# Designing a minibinder against the repressor CsoR

The target is CsoR, the repressor of the copZA operon from Candidatus Kaiserbacteria bacterium, or possibly one domain of it. The site is a mostly helical stretch near its C-terminus, faced by helices 3 and 4 of an 88-residue minibinder.

Target sequence: MEQERIQTRELVNRLSRIEGQVRALRRSVQDDMVKTDCIKTLSQVKAVTNALKHFGEAFAHASIRQCFAESMTKERLALRVEDIIRSTFSMS

Starting binder: SAEEQAAEKKKIVDQLLDIFDEVGGELGDTLKNIALEVAAESSSEATAKEVAQEILLQVAKEIKNMPDEDLDRVGQALEKALAIVNSN

A model of the two together, with the target as the first chain:
């Protein structure tokens, strides 16, 4: 229970930081639509993309841990874990 | 190059085998055998990540055949394995 709340808080914090990064990117585009600073904006896009990738990896790890902590049949557990693994590798 | 791909596959399979060896016992042996069998049957065109994915998928499918007392250990092994694959 306490460990699950800490894990959820950390995942939400990662998303909050990503929201801030996207908001900063949106402002950059609004303020500098037809300018030569495209390299800086593309660098910001790369940073957000990487942050989302790392969030997805953390979420997959948490999802597998949660599956094994839940009460379900081994057949259902196997299918759920397979789905998580397939989803994780498809994000690459 | 084909030689670089083969080396990458061997490296990731060896890392997975190390994790499964730490599990130990009959469960560890089962997991190691899955990894070796998948690696041996893999296409020469398969990437290291594709081989790792198939190993993890076969481990997941085997869950339904495992005794209940092994589930915590296999879950921990899968978490470690996924972290290794994601770090490569």
């Amino acid at each position: 229970m306490e460990q699950e709340r800490i894990q959820t808080r950390e995942l939400v914090n990662r998303l909050s930081r990503i929201e801030g990064q996207v908001r900063a990117l949106r402002r950059s585009v609004q303020d500098d639509m037809v300018k030569t600073d495209c390299i800086k904006t593309l660098s910001q896009v790369k940073a957000v993309t990487n942050a989302l990738k790392h969030f997805g990896e953390a979420f997959a790890h948490a999802s597998i841990r949660q599956c094994f902590a839940e009460s379900m049949t081994k057949e259902r557990l196997a299918l759920r874990v397979e789905d998580i693994i397939r989803s994780t590798f498809s994000m690459s | 190059s084909a030689e670089e791909q083969a080396a990458e596959k061997k490296k990731i399979v060896d890392q997975l085998l190390d994790i499964f060896d730490e599990v130990g016992g009959e469960l560890g042996d089962t997991l190691k055998n899955i990894a070796l069998e998948v690696a041996a049957e893999s296409s020469s065109e398969a990437t290291a990540k594709e081989v790792a994915q198939e190993i993890l998928l076969q481990v997941a499918k085997e869950i339904k055949n495992m005794p209940d007392e092994d589930l915590d250990r296999v879950g921990q092994a899968l978490e470690k394995a996924l972290a290794i694959v994601n770090s490569n």

All structures and binding outcomes here are computed, and none has been measured. Swaps are always in the binder, and each mutant is built from and compared with the best design so far.

## 1. I63Q, V74L and E79N

On helix 3, I63 rests against target F68, L77, A78 and V81. On helix 4, V74 meets target F68, while E79 hydrogen-bonds to target H61 and salt-bridges to R65. Predicted binding is much weaker, and the starting design stays. Q63 bonds to the backbone of target K74 but loses F68 and V81. L74 keeps its partner, and N79 loses both polar links. Putting an amide into a hydrophobic patch may account for part of the loss.

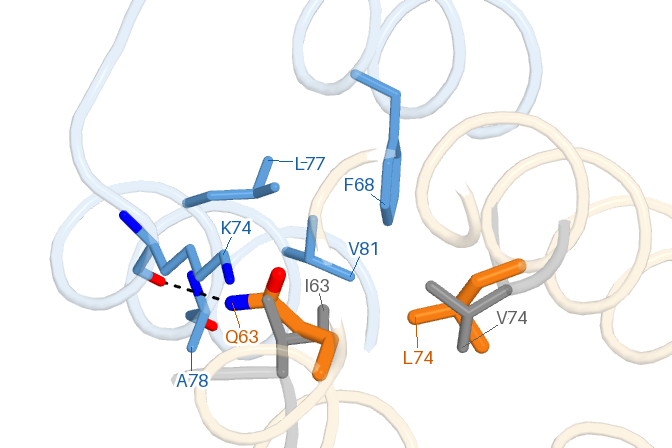
I63Q and V74L near target F68, K74, L77, A78 and V81, with old side chains gray, new ones orange and target residues blue. Throughout, dashed lines are the polar contacts of just the one model drawn; the description keeps to bonds found in a majority of the models.

## 2. E79L and N86E

E79 makes its polar links to target H61 and R65, and N86, further along helix 4, lies against target E57. This mutant is a better predicted binder, and both swaps are carried forward. L79 nestles among target H61, I64 and R65, while E86 hydrogen-bonds to H61 despite the nearby negative charge of E57. Nonpolar contact at 79 may repay the lost salt bridge, but neither swap is tested alone.

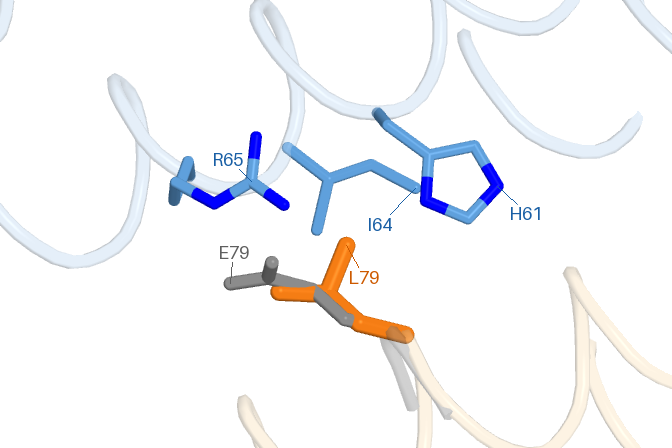
E79L beside target H61, I64 and R65.

## 3. K49H, K64L and E86R

On helix 3, K49 grazes target F89 and K64 contacts target E75. E86 sits by target E57 and bonds to H61. The mutant is predicted to bind more weakly and is dropped. H49 settles against F89 and L64 adds target A78, but R86 loses H61 and forms no salt bridge with E57. Opposite charges evidently do not guarantee pairing.

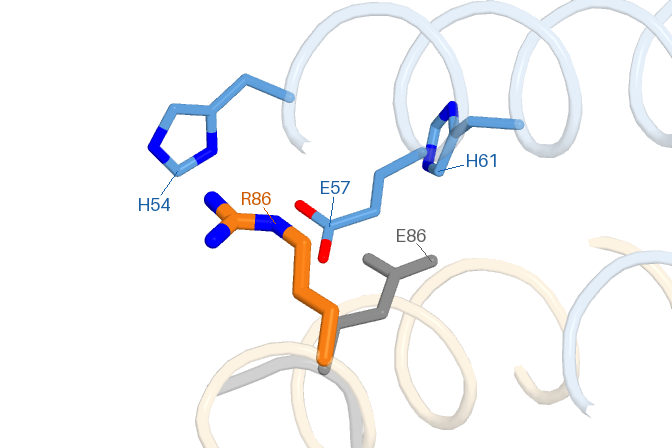
E86R with target H54, E57 and H61.

## 4. Q53E and E86Q

Q53, on helix 3, leans on target F89, and E86 contacts target E57 and H61. Together the swaps are predicted to be neutral, and neither is kept. E53 still meets F89, and Q86 retains only E57. Relief from charge repulsion may offset the lost hydrogen bond to H61.

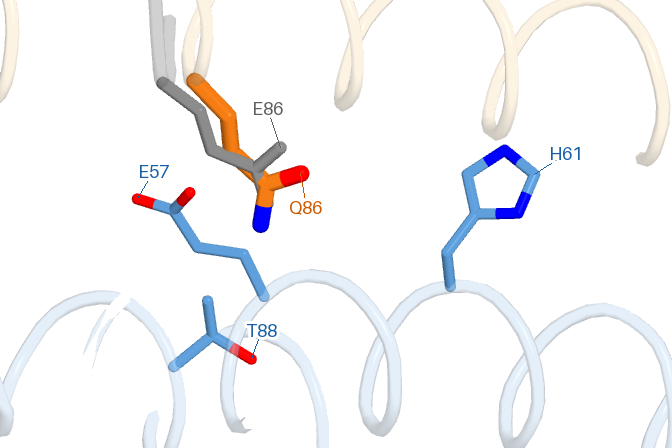
E86Q near target E57, H61 and T88.

## 5. Q53K, G75E and L78I

Q53 touches target F89. On helix 4, G75 only brushes target F68, while L78 sits against it. Predicted binding is stronger, and all three swaps enter the best design so far. K53 keeps F89, E75 reaches F68, and I78 makes only light contacts. Binder L71 also gains F68. Replacing glycine may steady the helix while adding contact surface, though the credit cannot be divided.

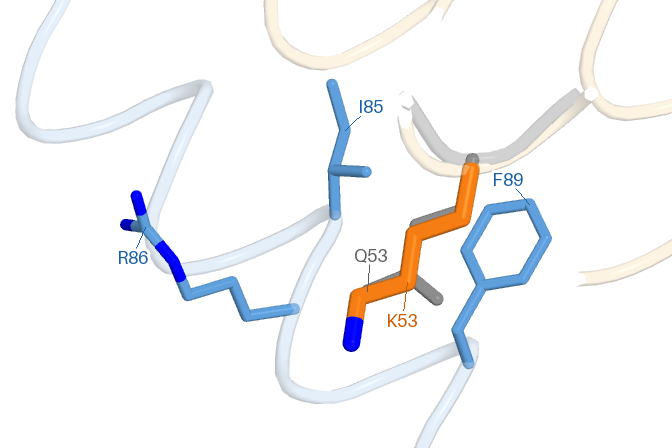
Q53K beside target I85, R86 and F89.

## 6. L57W and E75F

L57, on helix 3, fits against target E82, I85 and R86, and binder E75 touches target F68. By the model, this mutant is far less likely to bind, so it is set aside. F75 spreads across target I64, R65 and F68, but W57 loses I85 and binder I63 loses F68. The large rings may disturb how the helices seat.

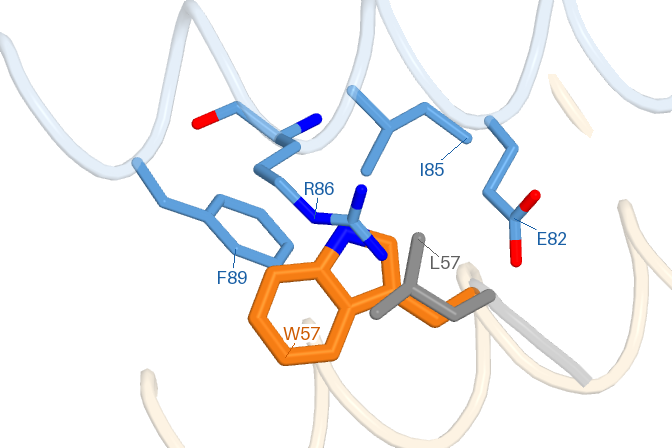
L57W among target E82, I85, R86 and F89.

## 7. A60K and I78R

A60, on helix 3, lies against target V81 and E82, while I78 skims target I64, F68 and V81. The pair is predicted to be strongly deleterious and is discarded. The model cannot place this binder reliably, so its new contacts are unknown. Long, charged side chains plausibly fit poorly so close to hydrophobic residues.

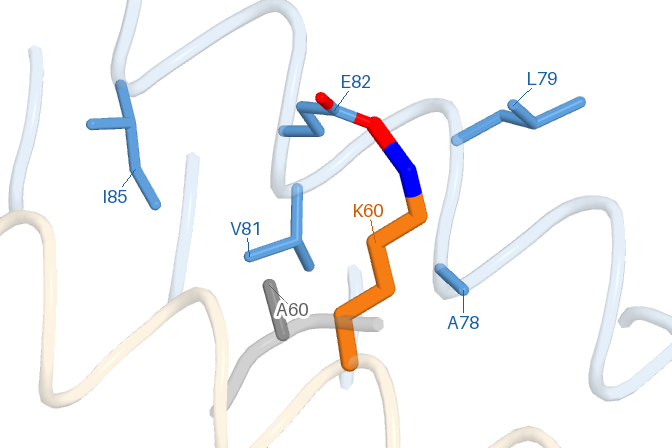
A60K with target A78, L79, V81, E82 and I85.

## 8. A52I, A60R and M66N

A52, on helix 3, grazes target F89, and A60 meets target V81 and E82. In the loop after that helix, the backbone of M66 hydrogen-bonds to target K74. This is a much poorer predicted binder, and nothing is kept. Again the binding geometry is uncertain. Both mutants with a long, basic residue at 60 fare this way, suggesting limited room, although each carries other swaps.

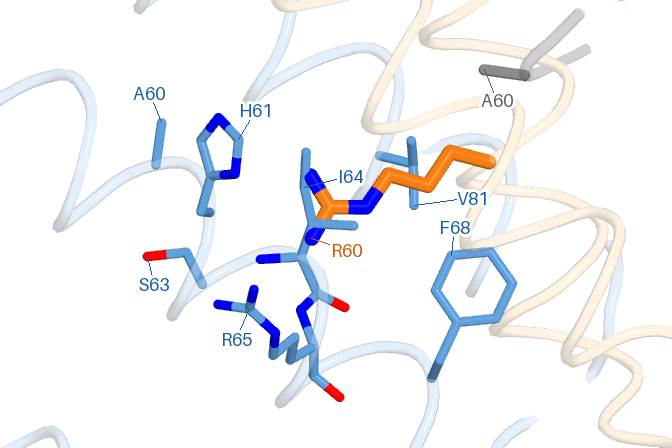
A60R, laid onto the earlier design's pose, with target A60, H61, I64, R65, F68 and V81.

## 9. K49L and L82I

In the best design so far, K49 lies against target F89 and hydrogen-bonds to S92. L82, on helix 4, lightly touches target H61, I64, T88 and F89. Predicted binding is weaker, and the swaps are dropped. L49 only skims F89, I82 remains loosely engaged, and binder E86 loses H61. Leucine's side chain cannot hydrogen-bond to S92, which may contribute.

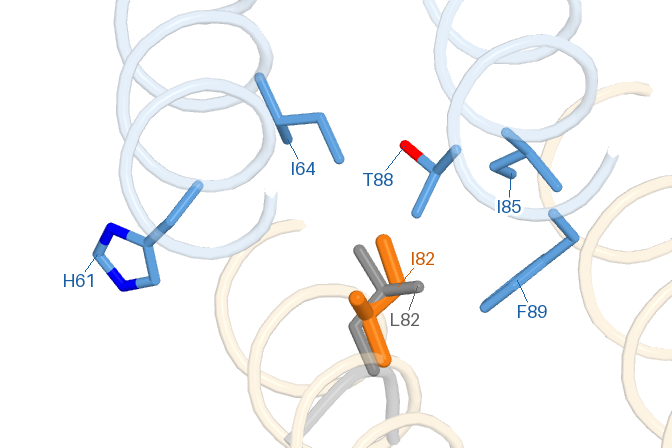
L82I near target H61, I64, I85, T88 and F89.

## 10. K49R and E75V

K49 engages target F89 and S92, and binder E75 rests on target F68. The mutant is predicted to bind far more weakly and is not retained. R49 keeps both partners, though not the bond to the S92 backbone. V75 still touches F68, but binder I63 and V74 lose it. Valine, less suited to helices than glutamate, may unsettle this patch.

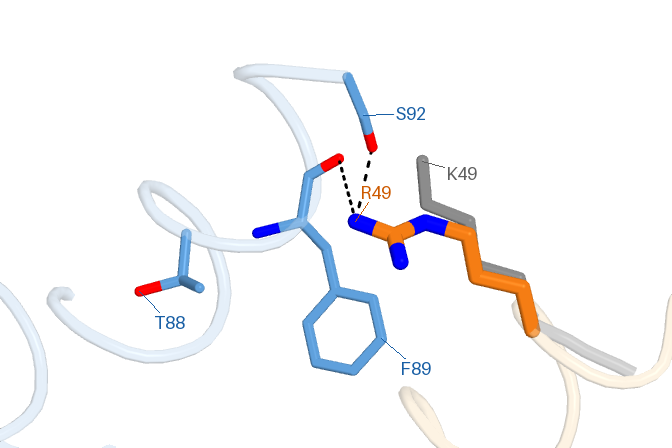
K49R beside target T88, F89 and S92.

## 11. K53Q, L57F and E86L

K53 meets target F89, L57 contacts target E82, I85 and R86, and E86 bonds to target H61 beside E57. The combination is predicted to be deleterious and is left behind. Q53 and F57 keep the same partners, while L86 exchanges H61 for target T88. The contacts offer no clear cause, since the neutral mutant 4 also loses that hydrogen bond.

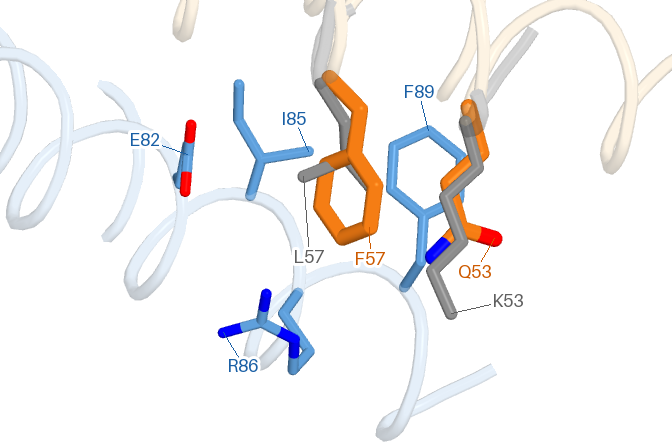
L57F and K53Q with target E82, I85, R86 and F89.

## 12. K49R and E75W

Here too, K49 starts against target F89 and S92, and binder E75 against target F68. Predicted binding is much weaker, so the best design so far stands. R49 hydrogen-bonds to S92 and the F89 backbone. W75 adds target R65, which binder L79 loses. Tryptophan may crowd its neighbor, but K49R, shared with mutant 10, could equally be responsible.

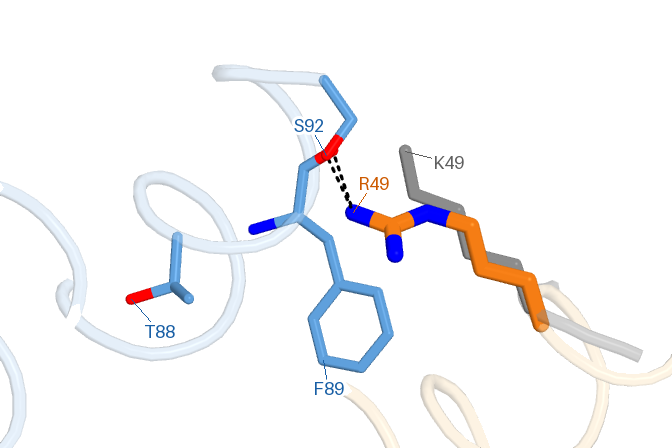
K49R near target T88, F89 and S92.

## 13. L57F and E75Q

L57 lies across target E82, I85 and R86, and binder E75 touches target F68. The result is a poorer predicted binder and is not adopted. Q75 keeps F68, but F57 loses E82 and binder K49 comes away from target F89. Every mutant with a ring at 57 loses ground, hinting that leucine's shape fits better, though none isolates the position.

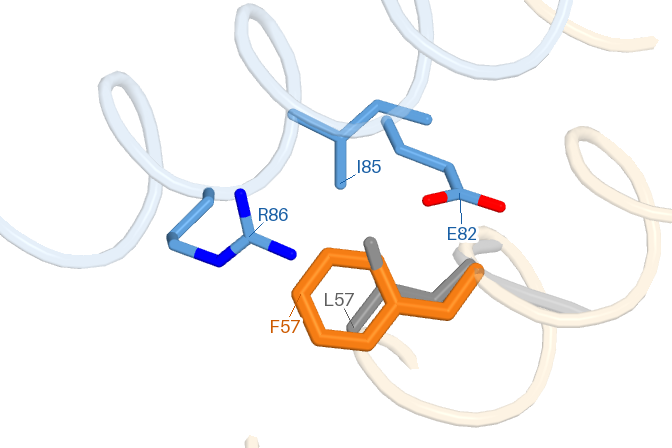
L57F against target E82, I85 and R86.

## 14. V74Y, L79V and A83I

On helix 4, V74 contacts target F68, L79 meets target H61, I64 and R65, and A83 brushes H61. The model rates this mutant less likely to bind, and it is dropped. Y74 keeps F68, I83 closes on H61, and binder I78 gains firmer contacts, but V79 no longer reaches I64. Valine may be too short here.

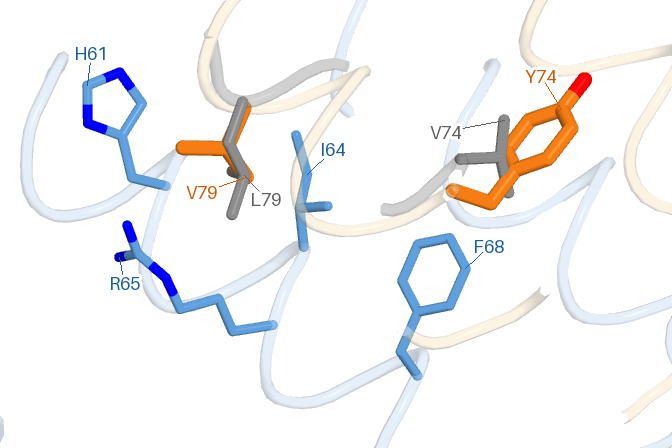
L79V and V74Y with target H61, I64, R65 and F68.

## 15. L71Y and E86Q

L71, on helix 4, lies against target F68 and K74, while E86 contacts target E57 and H61. The mutant is predicted to bind more weakly, and neither swap is kept. Y71 adds target L77, and Q86 hydrogen-bonds to target H61 and T88, so the contacts do not explain the loss. Because E86Q also appears in the neutral mutant 4, tyrosine is the likelier cause.

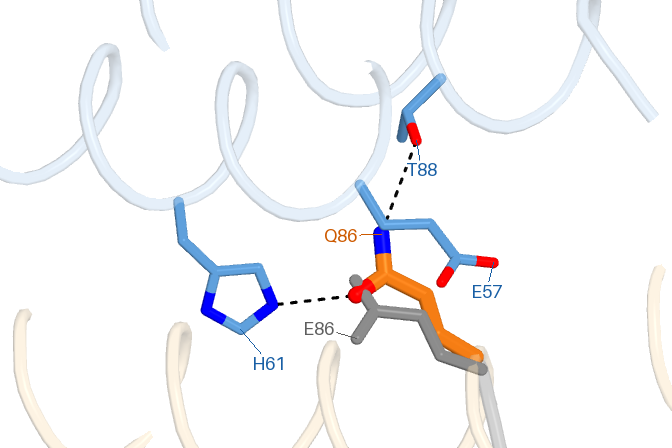
E86Q beside target E57, H61 and T88.

## 16. L79F, L82K and A83E

L79 sits among target H61, I64 and R65. L82 skims target H61, I64, T88 and F89, and A83 grazes H61. Predicted binding is weaker, and the swaps are discarded. F79 keeps the same partners, K82 turns to target A60 and the E57 backbone, and E83 finds no lasting contact. Binder K49 loses F89 and E86 loses H61, suggesting that the new side chains shift the fit.

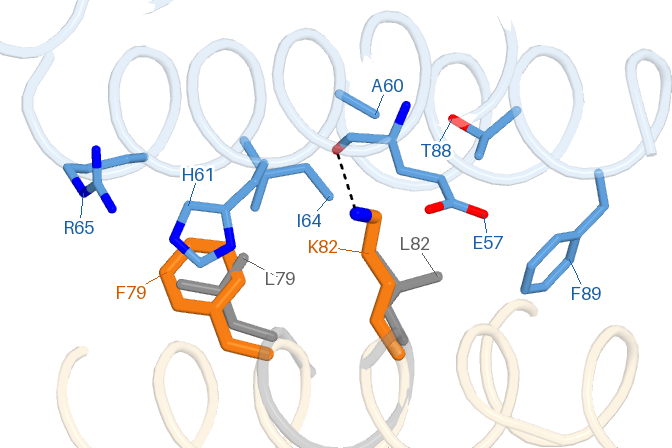
L79F and L82K among target E57, A60, H61, I64, R65, T88 and F89.

## The best design and what the target favors

Mutant 5 is the best overall, carrying Q53K, G75E, L78I, E79L and N86E. It is predicted to bind far more tightly than the starting design, with a confidently modelled interface.

Final binder: SAEEQAAEKKKIVDQLLDIFDEVGGELGDTLKNIALEVAAESSSEATAKEVAKEILLQVAKEIKNMPDEDLDRVEQAILKALAIVESN

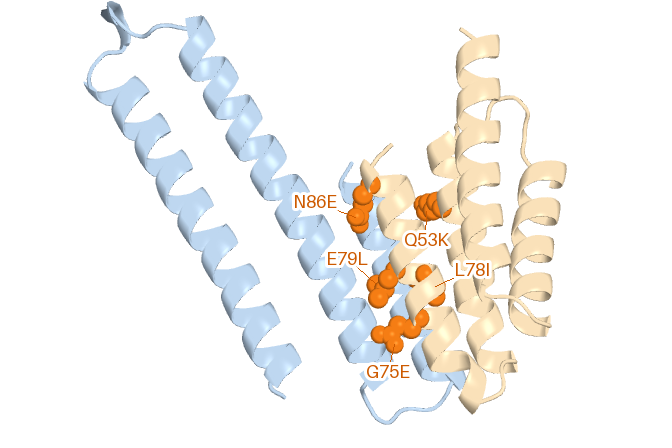
The final complex, with the target pale blue, the binder pale orange and side chains that differ from the start as orange spheres.

The predictions favor aliphatic side chains at the center of the interface. Binder L56 and L57 cover target I85, and I63, L71 and V74 gather around target F68. L79 lies against target H61, I64 and R65, while a small A60 faces target V81. Binder K49, K53, L56 and V85 surround target F89.

Polar residues complete the modelled fit. Binder K49 bonds to target S92, D68 and the M66 backbone hold target K74, and E75 rests on target F68. Binder E86 bonds to target H61, although glutamine may also serve there.

Since swaps always come in groups, the cautions are tentative. The predictions argue against long, basic residues at binder 60, a polar residue at 63, aromatic rings at 57, 71 and 75, and replacing K49 or L79. Extra contacts from a bulkier side chain are not enough to make a better predicted binder.